# Redesigning a minibinder for a bacterial enoyl-CoA hydratase/isomerase family protein

Target, an enoyl-CoA hydratase/isomerase family protein: MRFASRENTRLGQPEVGVGLHPGGGGAERLPHLVGRGRALEIVLGANDFDGDTAERYGYVNRALADAELDGFVDALARRIASFDRRAIGAAKNLINQVSLPSAERLLDALTSFQTALTWPEAQQRIQTLLDRGLQRDADFETGWPAALGTLFET

Starting binder: RRFFSFFLLSILLLSDPDRLESFLDRYFPDVDDDEERLLLFLEIFSFSSRSRGVYFIEVEDSDPGLILVRSDGVIRVLSDDGFIERSIF

Here is the predicted structure of the unmutated complex.
Amino acid sequence: MRFASRENTRLGQPEVGVGLHPGGGGAERLPHLVGRGRALEIVLGANDFDGDTAERYGYVNRALADAELDGFVDALARRIASFDRRAIGAAKNLINQVSLPSAERLLDALTSFQTALTWPEAQQRIQTLLDRGLQRDADFETGWPAALGTLFET
Amino acid sequence: RRFFSFFLLSILLLSDPDRLESFLDRYFPDVDDDEERLLLFLEIFSFSSRSRGVYFIEVEDSDPGLILVRSDGVIRVLSDDGFIERSIF
Repeated sequence: MRFASRENTRLGQPEVGVGLHPGGGGAERLPHLVGRGRALEIVLGANDFDGDTAERYGYVNRALADAELDGFVDALARRIASFDRRAIGAAKNLINQVSLPSAERLLDALTSFQTALTWPEAQQRIQTLLDRGLQRDADFETGWPAALGTLFET
Repeated sequence: RRFFSFFLLSILLLSDPDRLESFLDRYFPDVDDDEERLLLFLEIFSFSSRSRGVYFIEVEDSDPGLILVRSDGVIRVLSDDGFIERSIF
């Protein structure tokens, strides 16, 4: 389950824009959340999404006012935790059986991602991000996915 | 104040099984099954290798505690014993 701040949310799958692909299961799980067309837009477009668009797509469960987000999440978590653990586990298992890719498929995607990390284009793009201030510069950390279409053009 | 992107962290963890195992041992110690820990990590971090202002909630399969992950790297586990809080940063 995912809940977004309406004012502050940015989320996306930028890996294709860096010469990679999603390695953690994004390509396998997103179609079940948003449908094939929107999953392709998210993964291949490599753009950031705001909270309202993410909710509209089904990428997150809800977008909430930022001031209400922590309180809402805490209340939902405590409500679920108040219920019988056996019933929760059984219900989750039934939902997962119809809506999740297999563990084998997810692990195969992870292996494919490890191979993609060896690609020269991916290594060059990651190094460019590091040189421009990835992990070091707050403005770059905020803005780099939007720049992916032009950042690597010389 | 330090911004964190899960993108670089996910690259480092997904490229090195020993580093990933150490991370899972440190931040998900209450999940005993190695495959369950890996799949939980993948579910939390996979849909938005870049996320900000997002709260993730998951129920553990083997012990139905709740794992709450904020995009600033704060991990909270809610069980019968109350909240246990950890920070990646």

All structures and binding outcomes here are computed predictions, not measurements.

## Design 1

Q: Is p.Glu43Arg/p.Arg76Lys predicted to improve binding, or is it a liability?

A: It's a predicted liability, so the starting binder remains the reference, the design to beat. In that binder, Glu43 and Arg76 form salt bridges with target Arg29 and Asp74, respectively. The variant cannot be placed reliably, so repulsion between the new Arg43 and target Arg29 is only a plausible cause.

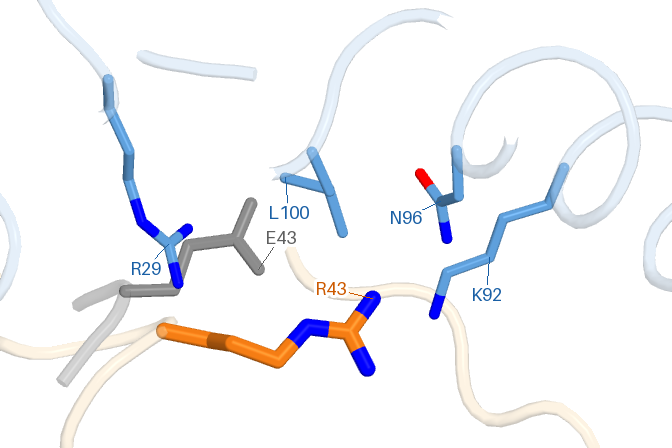
The p.Glu43Arg change, with the old side chain gray, the new one orange, and target Arg29, Lys92, Asn96 and Leu100 blue. Throughout, dashed lines are the polar contacts of just the one model drawn; the text counts only contacts that most of the models share.

## Design 2

Q: Does p.Pro64Arg weaken or strengthen modelled binding?

A: Neither; the prediction is steady, and the reference stays. Proline and arginine alike only graze target Arg85, suggesting that this binder loop position contributes little.

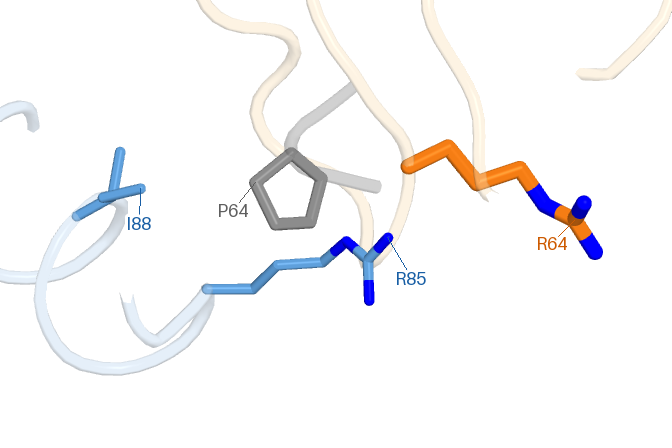
The p.Pro64Arg change beside target Arg85 and Ile88.

## Design 3

Q: Does predicted binding survive p.Phe83Glu intact?

A: Yes, and it is expected to improve, so the change is kept. Binder Phe83 rests against target Arg78, whereas glutamate forms a salt bridge with it. That pairing apparently outweighs the like charge of nearby target Asp74.

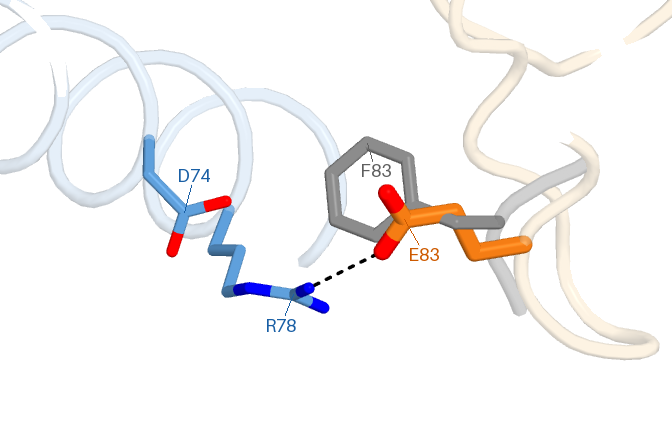
The p.Phe83Glu change with target Asp74 and Arg78.

## Design 4

Q: Claim: p.Arg50Ser/p.Gly53Ser and the reference are predicted to bind about equally. True or false?

A: False; the variant's computed binding is worse, and it is dropped. Binder Arg50 pairs with target Asp48, hydrogen-bonds to the target backbone and lies against its Pro14 and Pro145. Serine hardly reaches this site. Binder position 53 keeps its backbone bonds, making the lost arginine the likelier cause.

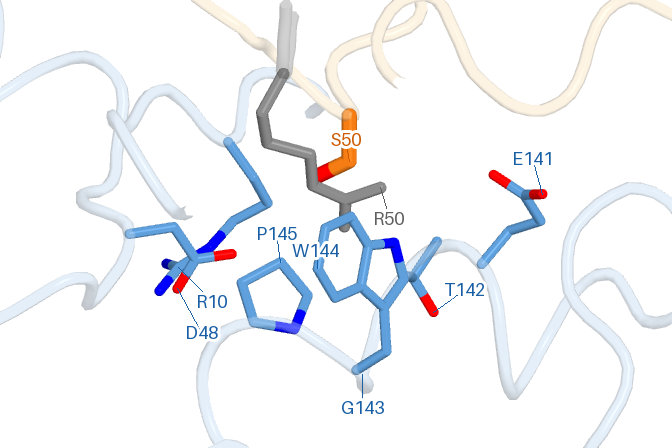
The p.Arg50Ser change with target Arg10, Asp48 and Glu141 through Pro145.

## Design 5

Q: Does p.Phe7Val/p.Glu43Tyr/p.Glu58Ser weaken predicted binding?

A: Yes, the prediction is far worse, and the reference stands. There, binder Phe7 nestles against target Val18 and Trp144, binder Glu43 meets target Arg29, and binder Glu58 pairs with target Lys92. The variant yields no trustworthy complex, and no single change can be blamed.

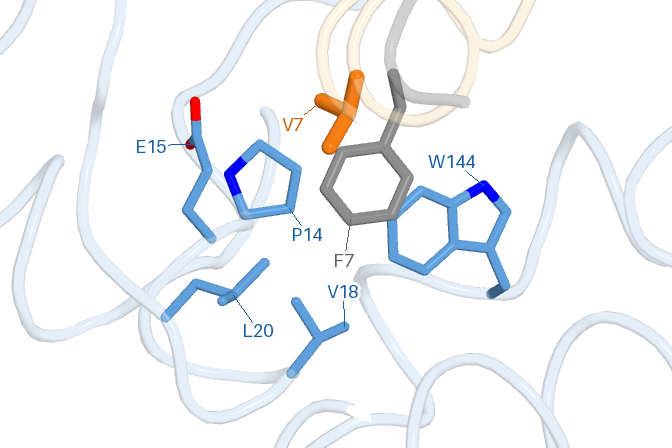
The p.Phe7Val change with target Pro14, Glu15, Val18 and Trp144.

## Design 6

Q: Does p.Leu14Met/p.Arg50Tyr cost us anything in modelled binding?

A: No, it gains predicted binding, and both changes join the reference. Binder Met14 keeps leucine's contacts with target Leu110 and Phe113 and adds target Gly23. Binder Tyr50 gives up the salt bridge to target Asp48 but spreads over the target's Arg10 to Gly12, Pro14, Trp144 and Pro145. Broad ring packing may compensate for the charge, though either change could drive the gain.

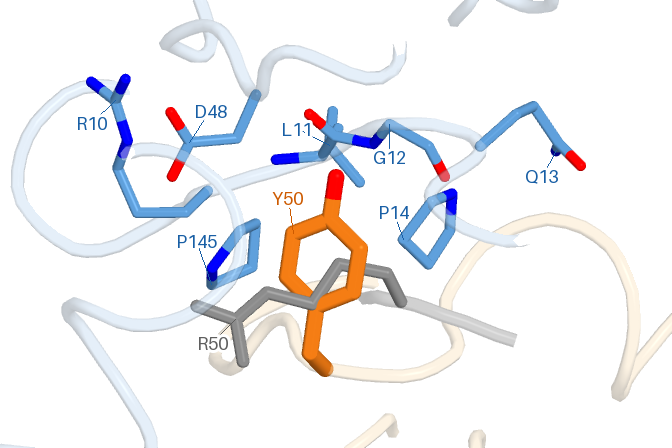
The p.Arg50Tyr change with target Arg10 through Pro14, Asp48 and Pro145.

## Design 7

Q: Is p.Asp61Glu/p.Asp80Leu expected to improve binding, or is it a liability?

A: It's a large predicted liability and is discarded. Binder position 61 only brushes the target before and after. Binder Asp80, however, forms a salt bridge with target Arg85 that leucine cannot make, probably the more costly difference.

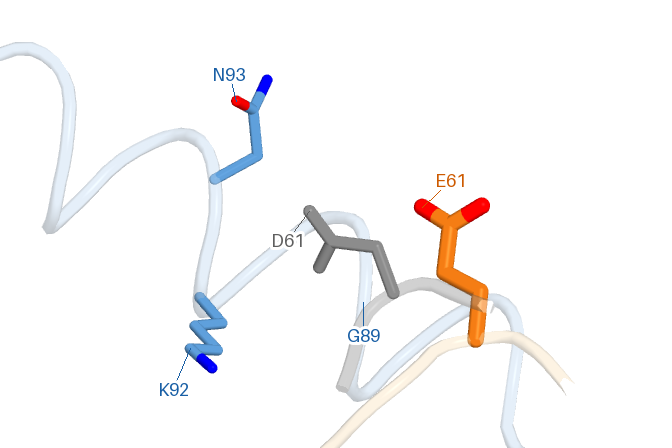
The p.Asp61Glu change near target Gly89, Lys92 and Asn93.

## Design 8

Q: Does p.Ser15Tyr/p.Leu42Ile weaken or strengthen computed binding?

A: It weakens it sharply in the prediction, so neither change stays. Binder Ser15 skims target Leu117, while binder Leu42 sits against target Gly24 and Leu110. A bulky ring or a branch near the helix backbone might disturb the fit, but there is no dependable model of the variant to check.

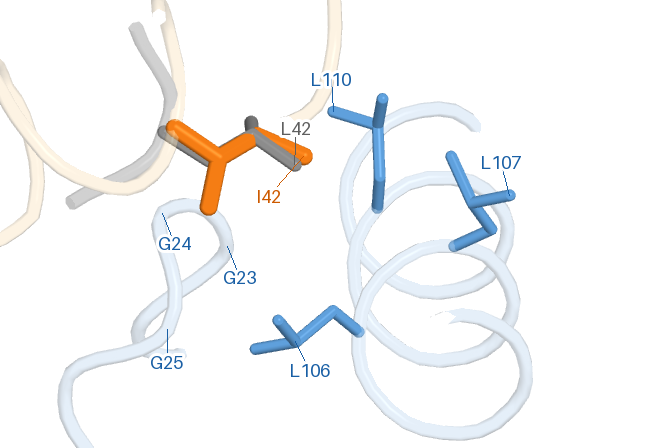
The p.Leu42Ile change with target Gly23 through Gly25, Leu106 and Leu110.

## Design 9

Q: Does modelled binding survive p.Glu35Gln/p.Tyr55Asn/p.Gly65Leu intact?

A: No, it is predicted to weaken, and the reference holds. Binder Tyr55 pairs its backbone with target Phe3 and lays its ring against target Leu69, Asp70 and Val73. Asparagine loses all of this. The other two positions remain peripheral, which points toward the lost tyrosine.

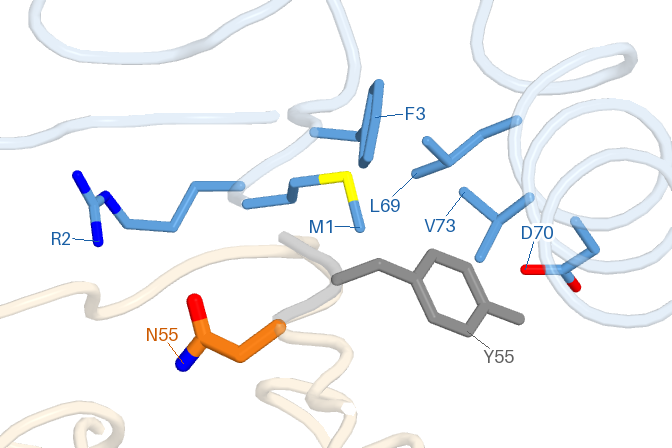
The p.Tyr55Asn change with target Phe3, Leu69, Asp70 and Val73.

## Design 10

Q: Claim: p.Phe7Val/p.Tyr50Val/p.Arg52Ser roughly matches the reference in predicted binding. True or false?

A: False; it is expected to bind worse and is set aside. Binder Val7 loses target Val18, and binder Val50 loses several partners, including target Pro14 and Trp144. Binder position 52 keeps its backbone bond. Valines seem too small to replace the rings.

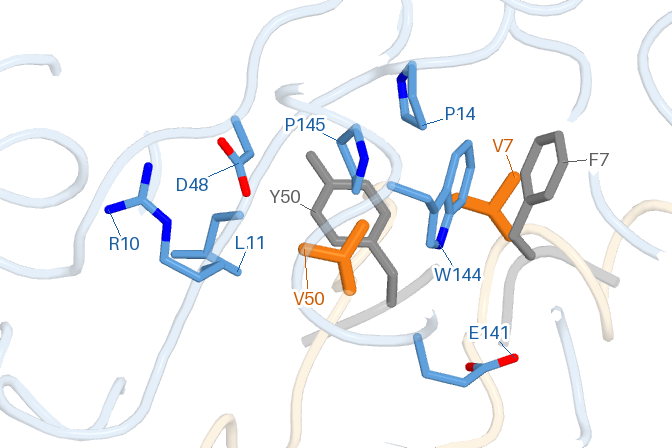
The p.Tyr50Val/p.Phe7Val changes with target Arg10, Pro14, Trp144 and Pro145.

## Design 11

Q: Does p.Phe4Lys weaken computed binding?

A: No, predicted binding looks unaffected, and the reference keeps Phe4. Its ring touches target Gln135, while lysine finds no lasting partner, so that loop contact appears dispensable.

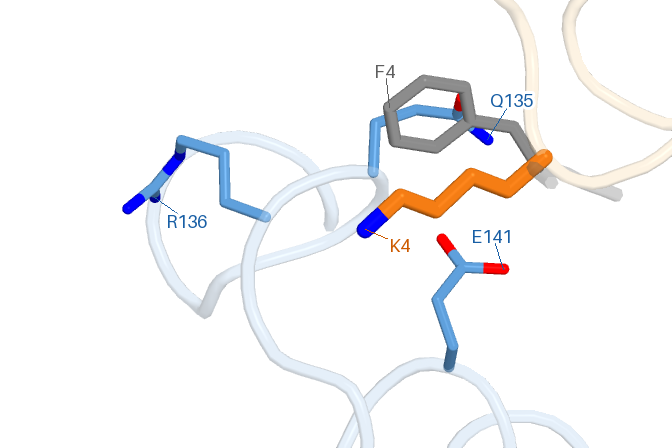
The p.Phe4Lys change near target Gln135, Arg136 and Glu141.

## Design 12

Q: Does p.Leu42Asn/p.Ser46His/p.Asp61Ala cost us any predicted binding?

A: Yes, some modelled binding is lost, and none is kept. Binder Ser46 sits against target Gly24, its backbone bonded to target Gln13. Histidine trades these for target Arg2, Gly25 and Arg29, and may be too bulky here. Binder Asn42 also swaps target Leu110 for Leu106, while binder position 61 stays marginal, so the cause is unresolved.

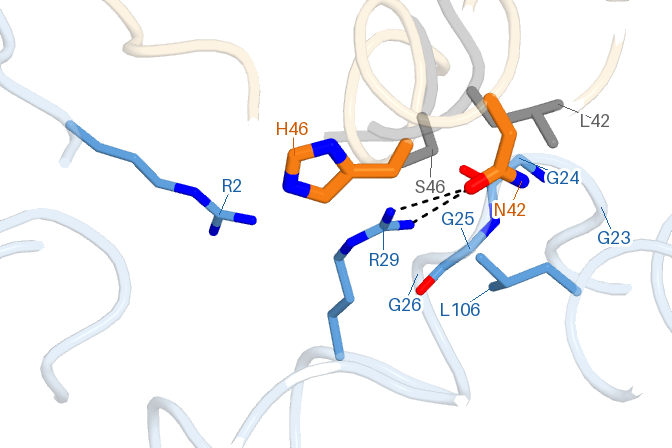
The p.Ser46His/p.Leu42Asn changes with target Arg2, Gly23 through Gly26, Arg29 and Leu106.

## Design 13

Q: Is p.Phe7Arg/p.Ser46Gly/p.Phe47Met predicted to improve binding, or is it a liability?

A: It's a liability in the model, leaving the reference unchanged. Binder Arg7 gains a salt bridge with target Asp48 but abandons target Pro14 and Val18. Binder Gly46 makes little contact, while binder Met47 covers much of phenylalanine's patch. Replacing a ring with a charge in nonpolar surroundings is a plausible culprit.

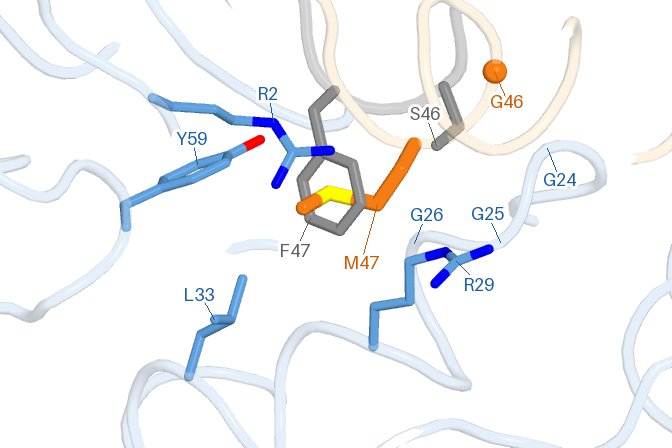
The p.Phe47Met/p.Ser46Gly changes with target Arg2, Gly24, Arg29, Leu33 and Tyr59.

## Design 14

Q: Does p.Ser51Ala weaken or strengthen modelled binding?

A: It strengthens predicted binding and enters the reference. Binder Ser51 hydrogen-bonds to the backbone of target Arg10 and touches target Leu11; alanine merely grazes both. These local contacts don't explain the gain, though elsewhere binder Ser5 and Phe47 gain backbone bonds to target Gln135 and Gln13 as other bonds disappear.

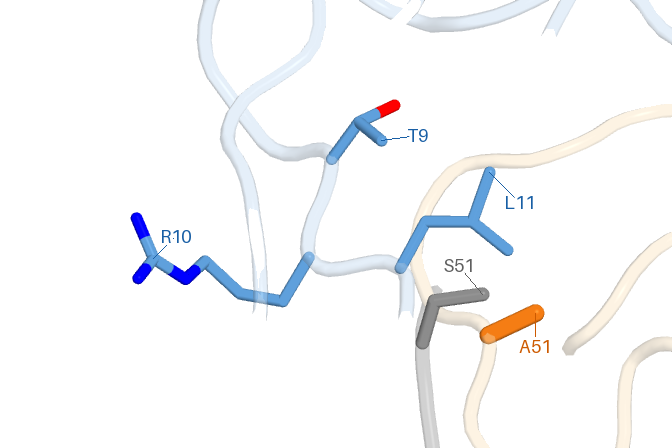
The p.Ser51Ala change beside target Thr9, Arg10 and Leu11.

## Design 15

Q: Does computed binding survive p.Leu42Gln/p.Phe47Leu/p.Asp80Glu intact?

A: No, it is expected to weaken, so the reference stays. Binder Gln42 adds contact with target Leu106, but binder Leu47 loses several partners, including target Leu30 and Leu33. Binder Glu80 loses the salt bridge to target Arg85 despite keeping its charge, suggesting that length matters there.

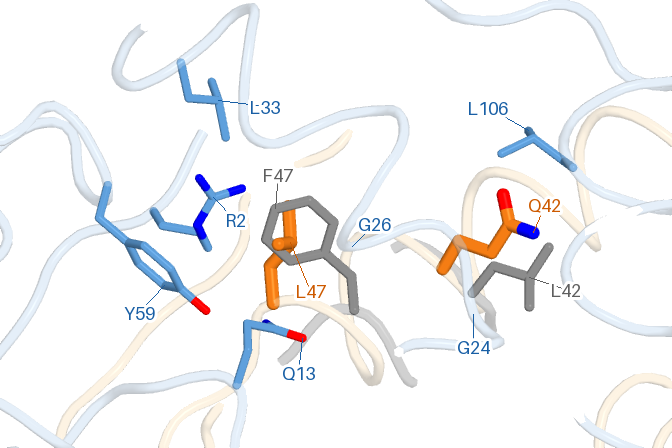
The p.Phe47Leu/p.Leu42Gln changes with target Arg2, Gly24, Leu33, Tyr59 and Leu106.

## Design 16

Q: Claim: p.Leu42Gln/p.Ser46Gly/p.Phe47Leu and the reference have about equal predicted binding. True or false?

A: False; the variant is predicted to bind better and becomes the reference. Binder Gln42 trades packing against target Gly24 for a hydrogen bond to target Arg29 and contact with target Leu106. Binder Gly46 bonds through its backbone to target Gln13 and Gly26, replacing serine's bond to target Gly24. Binder Leu47 retains target Leu30 and Leu33.

Glycine may let the helix settle closer, although it makes little contact in design 13. This design also keeps binder Asp80, unlike design 15, so glycine cannot take sole credit.

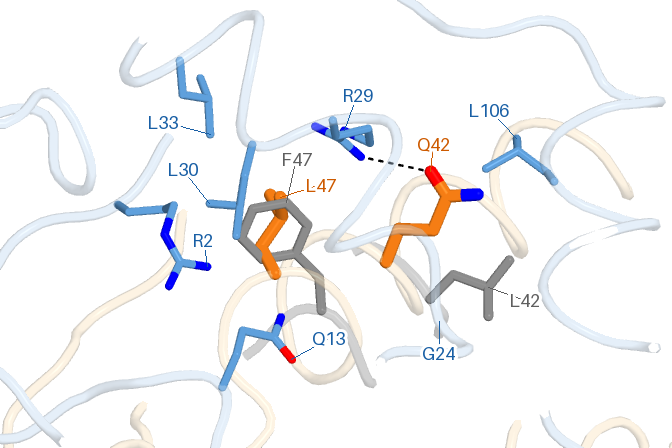
The p.Phe47Leu/p.Leu42Gln changes with target Gln13, Arg29, Leu30, Leu33 and Leu106.

## What this target wants

Design 16 is the best overall, with a confidently modelled interface and far better predicted binding than the start. It carries p.Leu14Met/p.Leu42Gln/p.Ser46Gly/p.Phe47Leu/p.Arg50Tyr/p.Ser51Ala/p.Phe83Glu.

Final binder: RRFFSFFLLSILLMSDPDRLESFLDRYFPDVDDDEERLLLFQEIFGLSSYARGVYFIEVEDSDPGLILVRSDGVIRVLSDDGEIERSIF

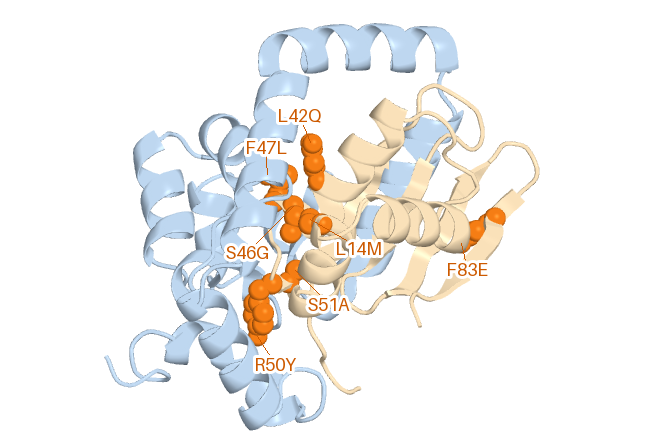
The final complex, with the target pale blue, the binder pale orange and side chains that differ from the start as orange spheres.

The predictions favor large side chains around target Pro14, Trp144 and Pro145, supplied by binder Phe7 and Tyr50, with a small alanine at binder position 51. Binder Tyr55 and Ile57 pair with the target's first strand and cover its Val73, while binder Met14 meets target Leu110 and Phe113. Around the target's glycine-rich loop and adjoining helix, binder Gln42, Gly46 and Leu47 are favored as a set.

The predictions also favor acids facing the target's arginines: binder Glu43 for Arg29, Asp80 for Arg85 and Glu83 for Arg78. On the binder, they argue against shrinking positions 7, 50 and 55, adding bulk at 15 or 46, or replacing Glu43 or Asp80. Those cautions are inferred from combined changes; only p.Phe83Glu and p.Ser51Ala show predicted gains in isolation.